Reading a nanobody interface with ClpS, one mutant at a time

The target is the ATP-dependent Clp protease adaptor ClpS from Bacteroidia.

Target sequence: MVSFSKRSEEHNREGNGNEVRTLTLHNDDINSFDHVIDVLCEVCQHDAIQAEQCAFLTHYTGSCQIKLGNMDDLILLKEQLSEQRLLVTID

Starting nanobody, numbered sequentially rather than by an antibody scheme: EVQLVESGGGLVQPGGSLTLSCAASGFTVSSSYTAWYRQAPGKKRELVAYIFKTGYTFYMDSVKGRFTISRDNAKNSVYLQMNSLRAEDTAVYYCAKIDSSGPMGREEDFIYWGQGTLVTVSS

Folding the sequences together gives this model.
């Protein structure tokens, strides 16, 4: 009977839900700086400085990475931010 | 009425320093987003430095380490300290107040501009 020990040499590691993903806020012609800042503080738990920086970068460069996390956490945040009419994506 | 009055521009040699001032009226600089922009001949107006309501500052890479934005809340004024000036810094410099209640994607429609002050960097 042939041993199956050679299978253990394969990369049997799976990507699981621990992959770090990025939640990104995108610029739009609808939302104000004040609204974006308030929502980032409320939903993403940004402090005032962090929220200001994210809103400004979103305005100036078109987008800003606002949170890192696993997919499950970021999906929840994306749903909440979308409900506040912010344009967000997960990568 | 929101007004911004720039001063301090002039002719300076490469490597030199210059301080721009912006006297603000009709709003409080400590509770506003204010910035310096510049427009070189034949180019679009571009952000130089930004000071947030919190007092935190942001700089474009082209000026980072050479320029410093600051404000004096008692004088209701904003400043731009420019060091190690280069020929490419030659421009009309504008003080700006951003109306943070306006849409992010239409920045220029929601900015109050000063009249500008000319900075010329040449030998």
């Amino acid at each position: 009977m042939v041993s199956f020990s050679k299978r253990s040499e394969e990369h049997n590691r799976e990507g699981n839900g621990n992959e770090v993903r990025t939640l990104t806020l995108h610029n739009d012609d609808i939302n104000s700086f004040d609204h974006v800042i308030d929502v980032l503080c409320e939903v993403c738990q940004h402090d005032a400085i962090q929220a200001e920086q994210c809103a400004f970068l979103t305005h100036y460069t078109g987008s800003c990475q606002i949170k890192l996390g696993n997919m499950d956490d970021l999906i929840l945040l994306k749903e909440q931010l979308s409900e506040q009419r912010l344009l967000v994506t997960i990568d | 009425e929101v007004q911004l009055v720039e001063s301090g521009g002039g002719l300076v040699q490469p490597g030199g320093s210059l301080t721009l001032s912006c006297a603000a009226s009709g709003f409080t600089v400590s509770s506003s987003y204010t910035a310096w922009y510049r427009q070189a001949p034949g180019k679009k107006r571009e952000l130089v430095a930004y000071i947030f309501k919190t007092g935190y500052t942001f700089y474009m890479d082209s000026v980072k380490g050479r320029f410093t934005i600051s404000r004096d809340n008692a004088k209701n004024s904003v400043y731009l300290q420019m060091n190690s000036l280069r020929a490419e810094d030659t421009a009309v410099y504008y003080c700006a107040k951003i109306d943070s209640s306006g849409p992010m994607g239409r920045e220029e429609d929601f900015i109050y501009w000063g009249q500008g002050t000319l900075v010329t960097v040449s030998s």

All structures and binding effects described here are computed predictions, and none has been measured.

What happens when G102→A adds a methyl group to the nanobody's CDR3? The mutant ranks about level with the starting design, which remains the parent sequence. Glycine and alanine both only brush the target's N31, S32 and F33, so the added carbon finds no new partner.

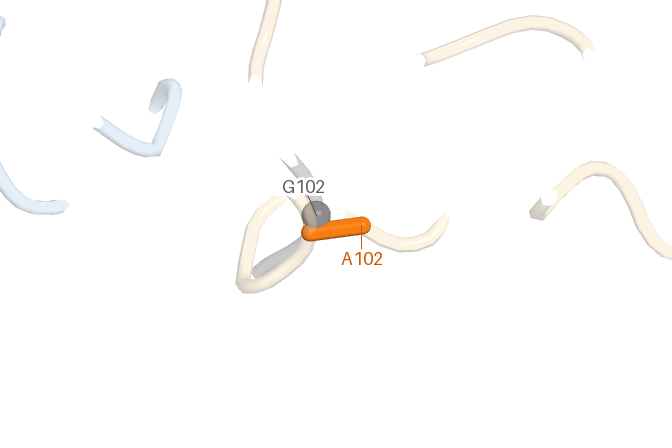
G102→A, with the old side chain in gray and the new one in orange; target residues are blue in the close-ups, though none is near enough to appear here. Dashes in these pictures mark polar contacts in a single prediction; some don't hold up in repeat predictions, and the text doesn't count them.

How does that substitution fare as part of F58→I/S100→G/G102→A? Predicted binding is essentially unchanged, and the parent sequence stays. Isoleucine rests against the target's F56, as phenylalanine did. Glycine 100 gives up serine's hydrogen bond to target D34, but keeps the backbone bonds to F33 and D34 and adds one to S32. Meanwhile, the binder's Y33 leaves target E52 for D34 and I37. These gains and losses may roughly cancel.

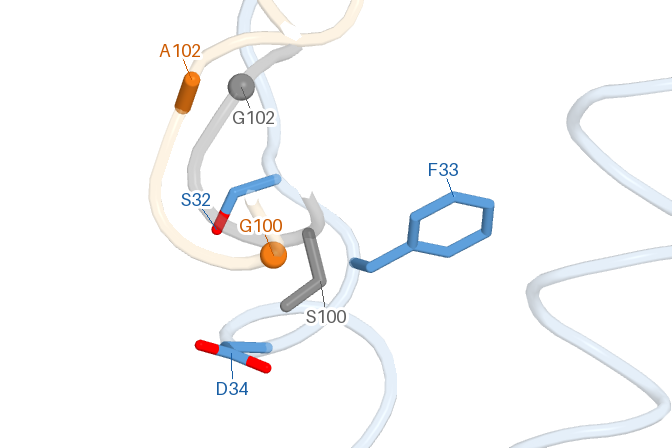
S100→G and G102→A beside target residues S32, F33 and D34.

What does E107→P do, farther along CDR3? It is predicted to strengthen binding greatly, and this mutant becomes the parent sequence. Glutamate lay against the target's H59 and hydrogen-bonded to it. Proline loses that bond but touches both H59 and F33, and its nonpolar ring is a plausible match for these aromatic side chains.

Proline also restricts the backbone, which may settle the loop into a useful shape. Consistent with this, new hydrogen bonds run from the backbone of binder S101 to target D34 and from that of binder G102 to target F33. At the target's F56, the binder's Y33 gains contact while its F58 loses it.

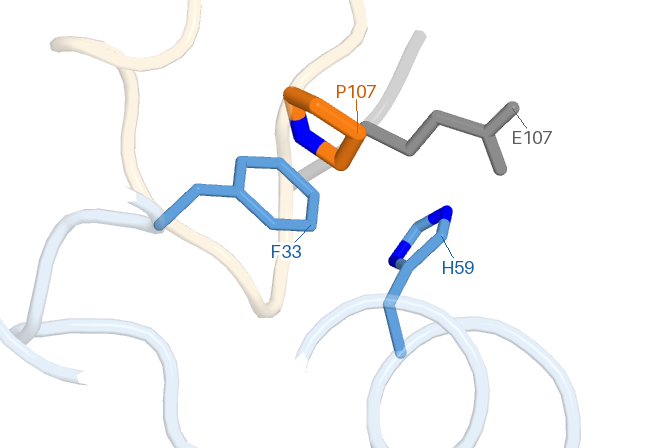
E107→P with the target's F33 and H59.

With proline in place, what is the effect of T34→M/F58→Y/G102→A, one substitution in each CDR? The mutant ranks far lower and is set aside. The substituted positions reveal little: binder residue 34 has no stable target contact in either form, residue 58 stays on target L57, and residue 102 keeps its backbone bond to target F33. Elsewhere, the binder's Y37 gains a hydrogen bond to target Y60 as its M60 loses contact there. In CDR3, S101 loses its bond to target D34, and R106 its salt bridge to target D29. A disturbed loop is a possible cause, though this mutant alone cannot assign blame.

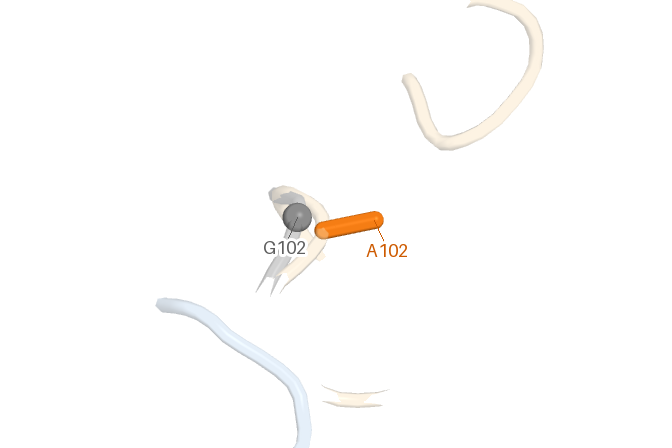
G102→A within the triple mutant, with no target residue near enough to be drawn.

How does Y56→R/I98→L/G102→R compare with the parent sequence? The predicted effect is strongly negative. In the parent, Y56 of CDR2 lies against the target's I49 and Q53 and hydrogen-bonds to Q53, I98 grazes target F33 and F56, and G102 bonds to the backbone of target F33. The mutant cannot be placed reliably on the target, so its contacts are unknown. Long, charged arginines may be poor replacements for an aromatic ring and a glycine, but their effects cannot be separated from the leucine's.

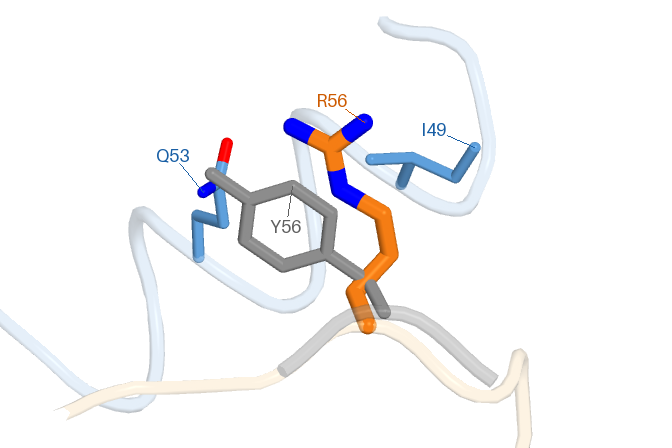
Y56→R near target residues I49 and Q53.

What about S100→G alone? It is expected to reduce affinity, so the parent sequence keeps its serine. The backbone bonds to the target's F33 and D34 survive, but the side-chain bond to D34 goes with the hydroxyl. Hydrogen bonds from the binder's Y33, Y56 and S101 to the target's E52, Q53 and D34, respectively, also disappear. In this background, serine seems to help hold a wider polar network together.

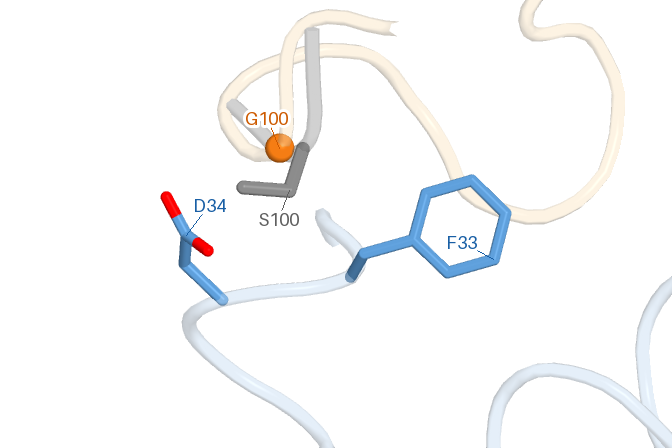
S100→G with the target's F33 and D34.

And what does G102→A do alone, now that the parent sequence carries P107? It is predicted to weaken binding sharply and is not kept. Alanine retains the backbone bond to target F33, yet the binder loses the S101 bond to target D34, the R106 salt bridge to target D29 and the F58 contact with target L57.

The same substitution is neutral in the starting design. One reading is that the proline-containing loop adopts a shape that needs glycine's small size or backbone freedom. This substitution could also be enough to explain the fall of T34→M/F58→Y/G102→A, which shows the same CDR3 losses. Tolerance in one background need not carry over to another.

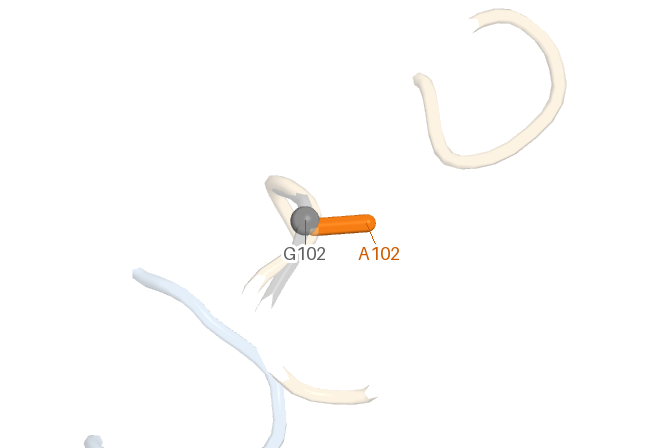
G102→A in the P107 background, where no target residue is close enough to be shown.

Where does K53→R/S101→V/M104→I land? It ranks far below the parent sequence. Arginine 53 forms salt bridges with the target's D34 and E52, which lysine hardly reached, but valine 101 lacks serine's backbone bond to D34. Isoleucine 104 keeps methionine's backbone bonds and its contacts with target F33, V36 and T58, while losing the packing against N27, A55 and H59. The binder's Y33 and Y56 also let go of target F56 and Q53, respectively. The new charge pairs apparently cannot offset these losses, and β-branched side chains may fit this part of CDR3 poorly.

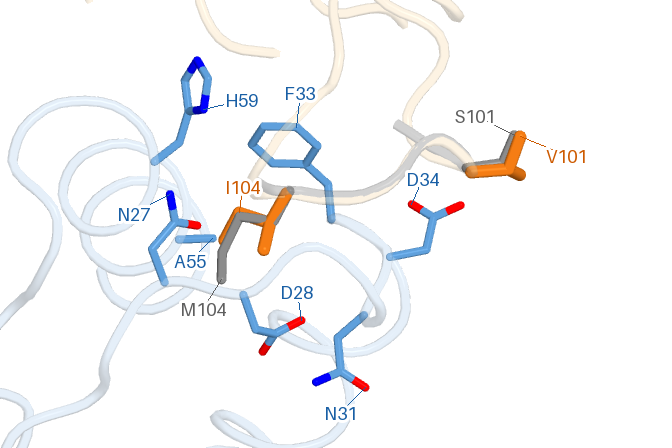
M104→I and S101→V among target residues N27, D28, N31, F33, D34, A55 and H59.

What follows when M104→G removes that side chain altogether? This is expected to hurt a great deal. Methionine reaches among the target's N27, F33, V36, A55, T58 and H59, while its backbone bonds to N31 and H59. With glycine, no dependable bound arrangement emerges. The long, flexible, nonpolar side chain probably anchors CDR3 in a pocket between the target's loop and helices.

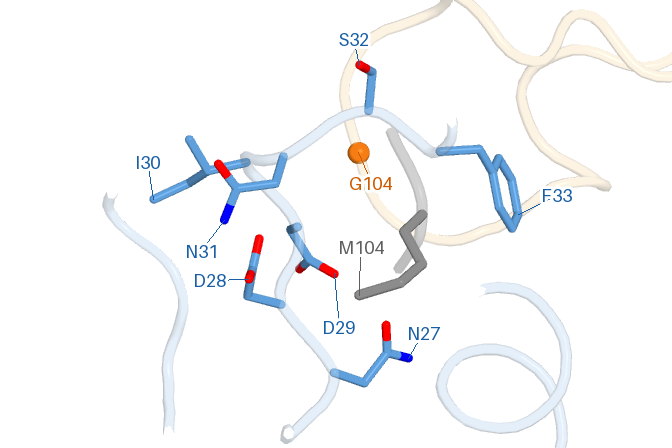
M104→G laid onto the parent's pose, with target residues N27 through F33.

How does the larger ring of Y50→W behave in CDR2? The mutant ranks lower, and tyrosine stays. Both rings contact the target's F56, but their neighbors rearrange. The binder's L47 and F58 gain contact with F56, while its Y33, F52 and F58 lose contact with target F56, Q53 and L57, respectively. The extra bulk may unsettle a cluster of aromatic side chains that already fit together.

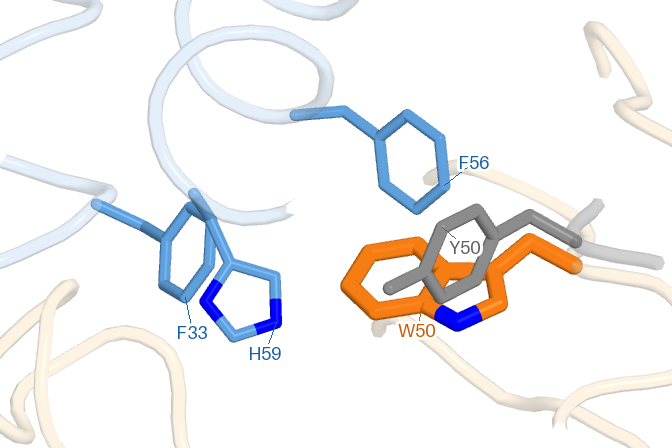
Y50→W with the target's F33, F56 and H59.

What comes of shortening side chains with T54→S/S101→G/P103→G? Affinity is expected to fall steeply. In the parent sequence, T54 sits against target A48, I49 and E52 and hydrogen-bonds to E52, the S101 backbone bonds to target D34, and P103 rests on target D29. The mutant's modelled position is too uncertain to show which contacts survive. Reduced packing and a floppier CDR3 are both reasonable suspects.

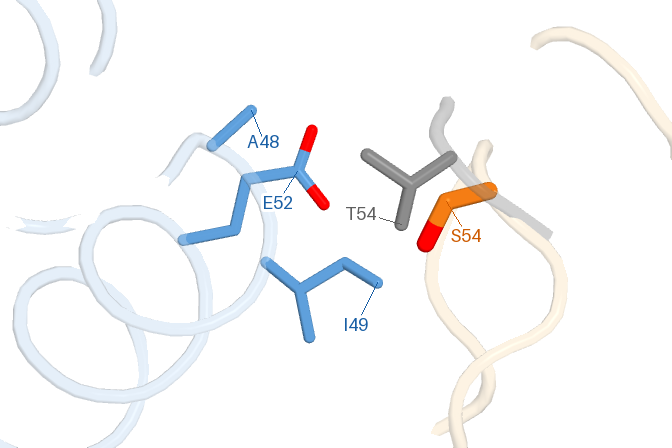
T54→S beside target residues A48, I49 and E52.

Does the hydroxyl added by F52→Y matter? The predicted effect is neutral, and the parent sequence is retained. Either ring lies against the target's E52, Q53 and F56. The binder's I98 gains contact with target F56, while its Y56 loses a hydrogen bond to target Q53. The ring seems to be the useful part here, with the hydroxyl simply tolerated.

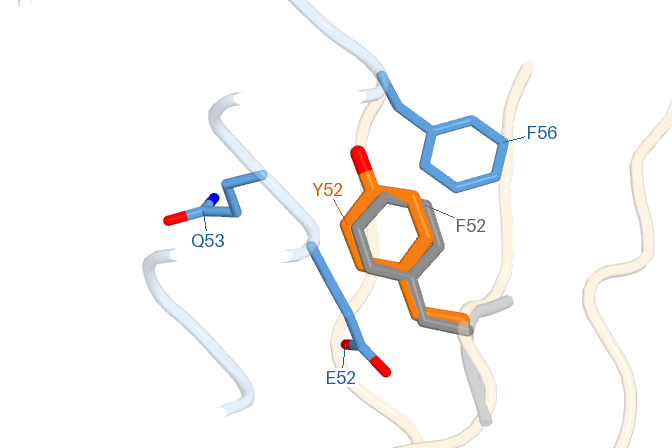
F52→Y with the target's E52, Q53 and F56.

What is the result of T57→A/F58→Y/S100→G? The combination is expected to enhance affinity, and it becomes the parent sequence. Binder residue 57 makes no lasting target contact before or after. Tyrosine 58 keeps phenylalanine's contact with target L57 and extends to Y60 and T61, while glycine 100 keeps only the backbone bonds to target F33 and D34. The binder's framework residue Y37 now hydrogen-bonds to target Y60, and its Y50 both touches Y60 and bonds to target E52. In exchange, binder Y33 and T54 lose hydrogen bonds to E52, and binder F52 leaves target F56.

Since S100→G alone is predicted to hurt, the broader contact around target Y60 is an attractive explanation. However, neither F58→Y nor T57→A is tested alone, and F58→Y also appears in a much lower-ranked mutant, so the credit belongs to the set.

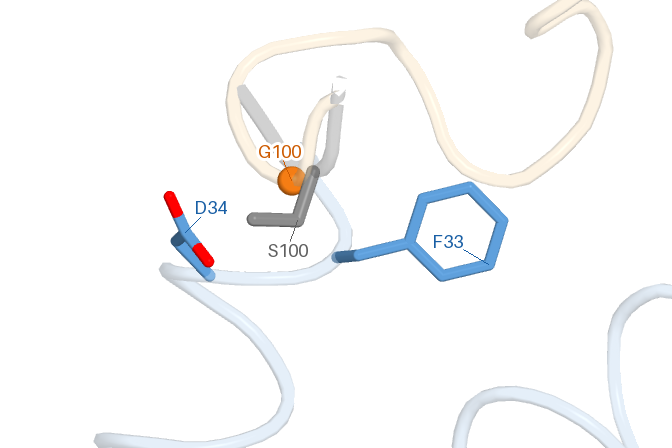
S100→G within the triple mutant, beside target residues F33 and D34.

How does this parent respond to Y50→M/G100→N/G105→R? Binding is predicted to weaken greatly, and the substitutions are dropped. Methionine 50 still touches the target's F56 and Y60 but lacks tyrosine's bond to E52. Asparagine 100 adds packing and a hydrogen bond at target D34. Arginine 105 spreads over target N27, D28 and D29 and bonds to the N27 backbone, but glycine's backbone bond to D28 is gone. Among other shifts, binder K53 trades target E52 for D34, and binder Y58 leaves target L57. With gains as well as losses, the contacts do not clearly explain so large a fall, although the backbone pairing at position 105 may be hard to replace.

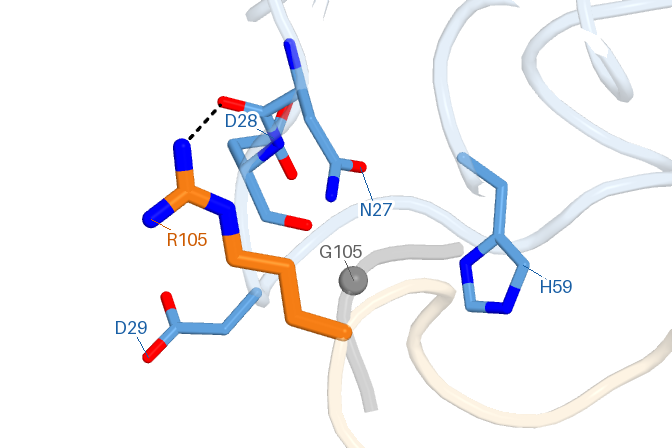
G105→R with the target's N27, D28, D29 and H59.

What happens with the more polar side chains of F52→E/I98→T/G105→Q? This mutant ranks far lower. In the parent sequence, F52 lies on target E52 and Q53, I98 on target F33 and F56, and G105 pairs with the backbone of target D28. The mutant yields no trustworthy complex for comparison. A glutamate could be repelled by the target's E52, threonine offers less nonpolar surface, and glutamine could distort the loop, so any of the three may contribute.

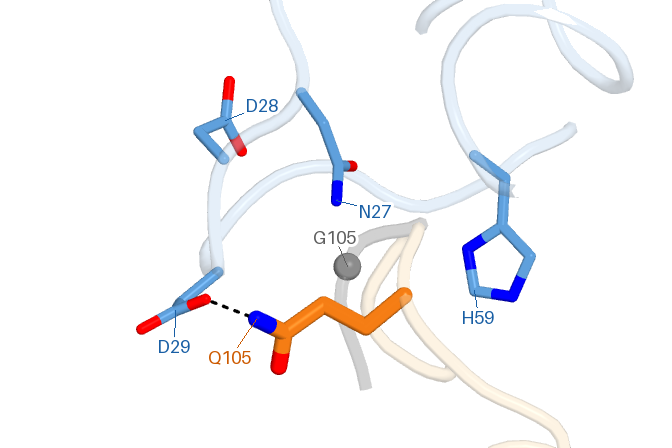
G105→Q near target residues N27, D28, D29 and H59.

What does an aromatic ring do in S101→F? Its predicted effect is large and negative, so serine stays. Serine bonds to the target's D34 through its backbone, which phenylalanine could in principle also do, yet the mutant has no well-defined placement on the target. The ring may be too bulky where the loop runs so close to the target. That would also fit the lower-ranked mutant with valine here, although it carries other substitutions.

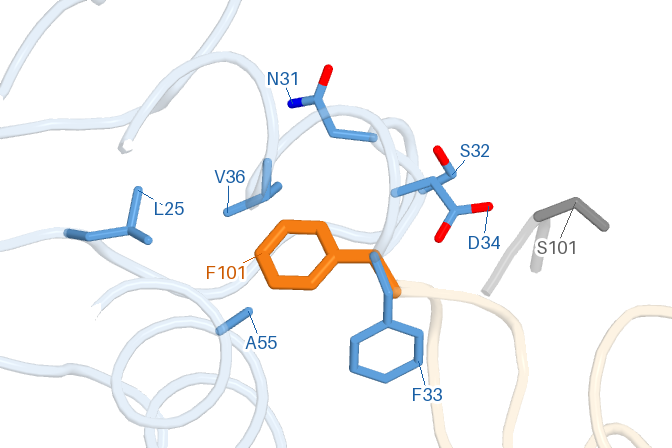
S101→F laid onto the parent's pose, with target residues L25, N31, S32, F33, D34, V36 and A55.

How does the small, polar side chain of M104→S perform? It is expected to reduce affinity severely, and the parent sequence stands. As with glycine, the bound position becomes too uncertain to read. Serine is probably too short and too polar to fill methionine's place among the target's F33, V36, A55 and T58.

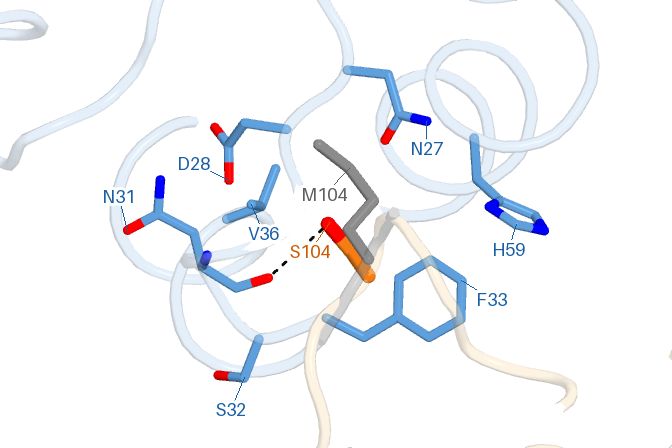
M104→S among the target's N27, D28, N31, S32, F33, V36 and H59.

The best design overall carries T57→A/F58→Y/S100→G/E107→P. It ranks far higher than the starting nanobody, and its interface is predicted with confidence.

Its sequence is: EVQLVESGGGLVQPGGSLTLSCAASGFTVSSSYTAWYRQAPGKKRELVAYIFKTGYAYYMDSVKGRFTISRDNAKNSVYLQMNSLRAEDTAVYYCAKIDGSGPMGRPEDFIYWGQGTLVTVSS

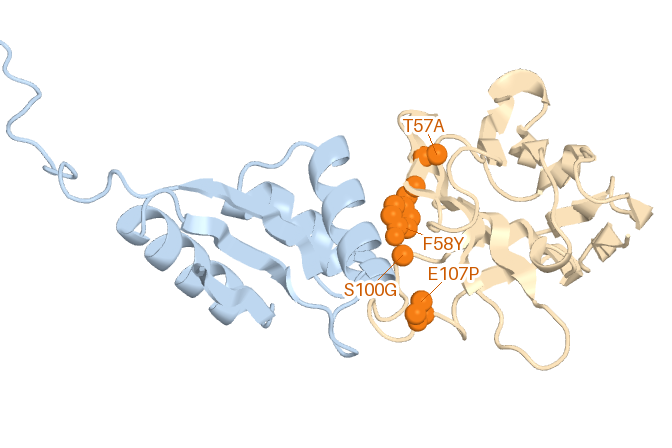
The whole final complex, with the target in pale blue, the binder in pale orange and the side chains that differ from the start as orange spheres.

The predictions favor a binder whose CDR3 backbone hydrogen-bonds along the target's D28, N31, F33 and D34. Within that loop, they favor a long, unbranched, nonpolar methionine at 104 and a proline at 107 against target F33 and H59, the clearest single gain. Small residues are preferred around them: serine at 101, glycine at 102 once P107 is present, and probably glycine at 105. Glycine at 100 comes out ahead only in company with A57 and Y58.

Against the target's helical surface from E52 to T61, the predictions favor moderately sized aromatic residues in the binder: tyrosine at 50, phenylalanine or tyrosine at 52, and tyrosine at 58 within that same combination, supported by Y33 and Y37. They argue against shortening M104, enlarging residues 101 or 102 in the P107 loop, and placing tryptophan at 50. They also caution against mutants that gain salt bridges or side-chain contacts while giving up CDR3's backbone bonds or the packing around M104.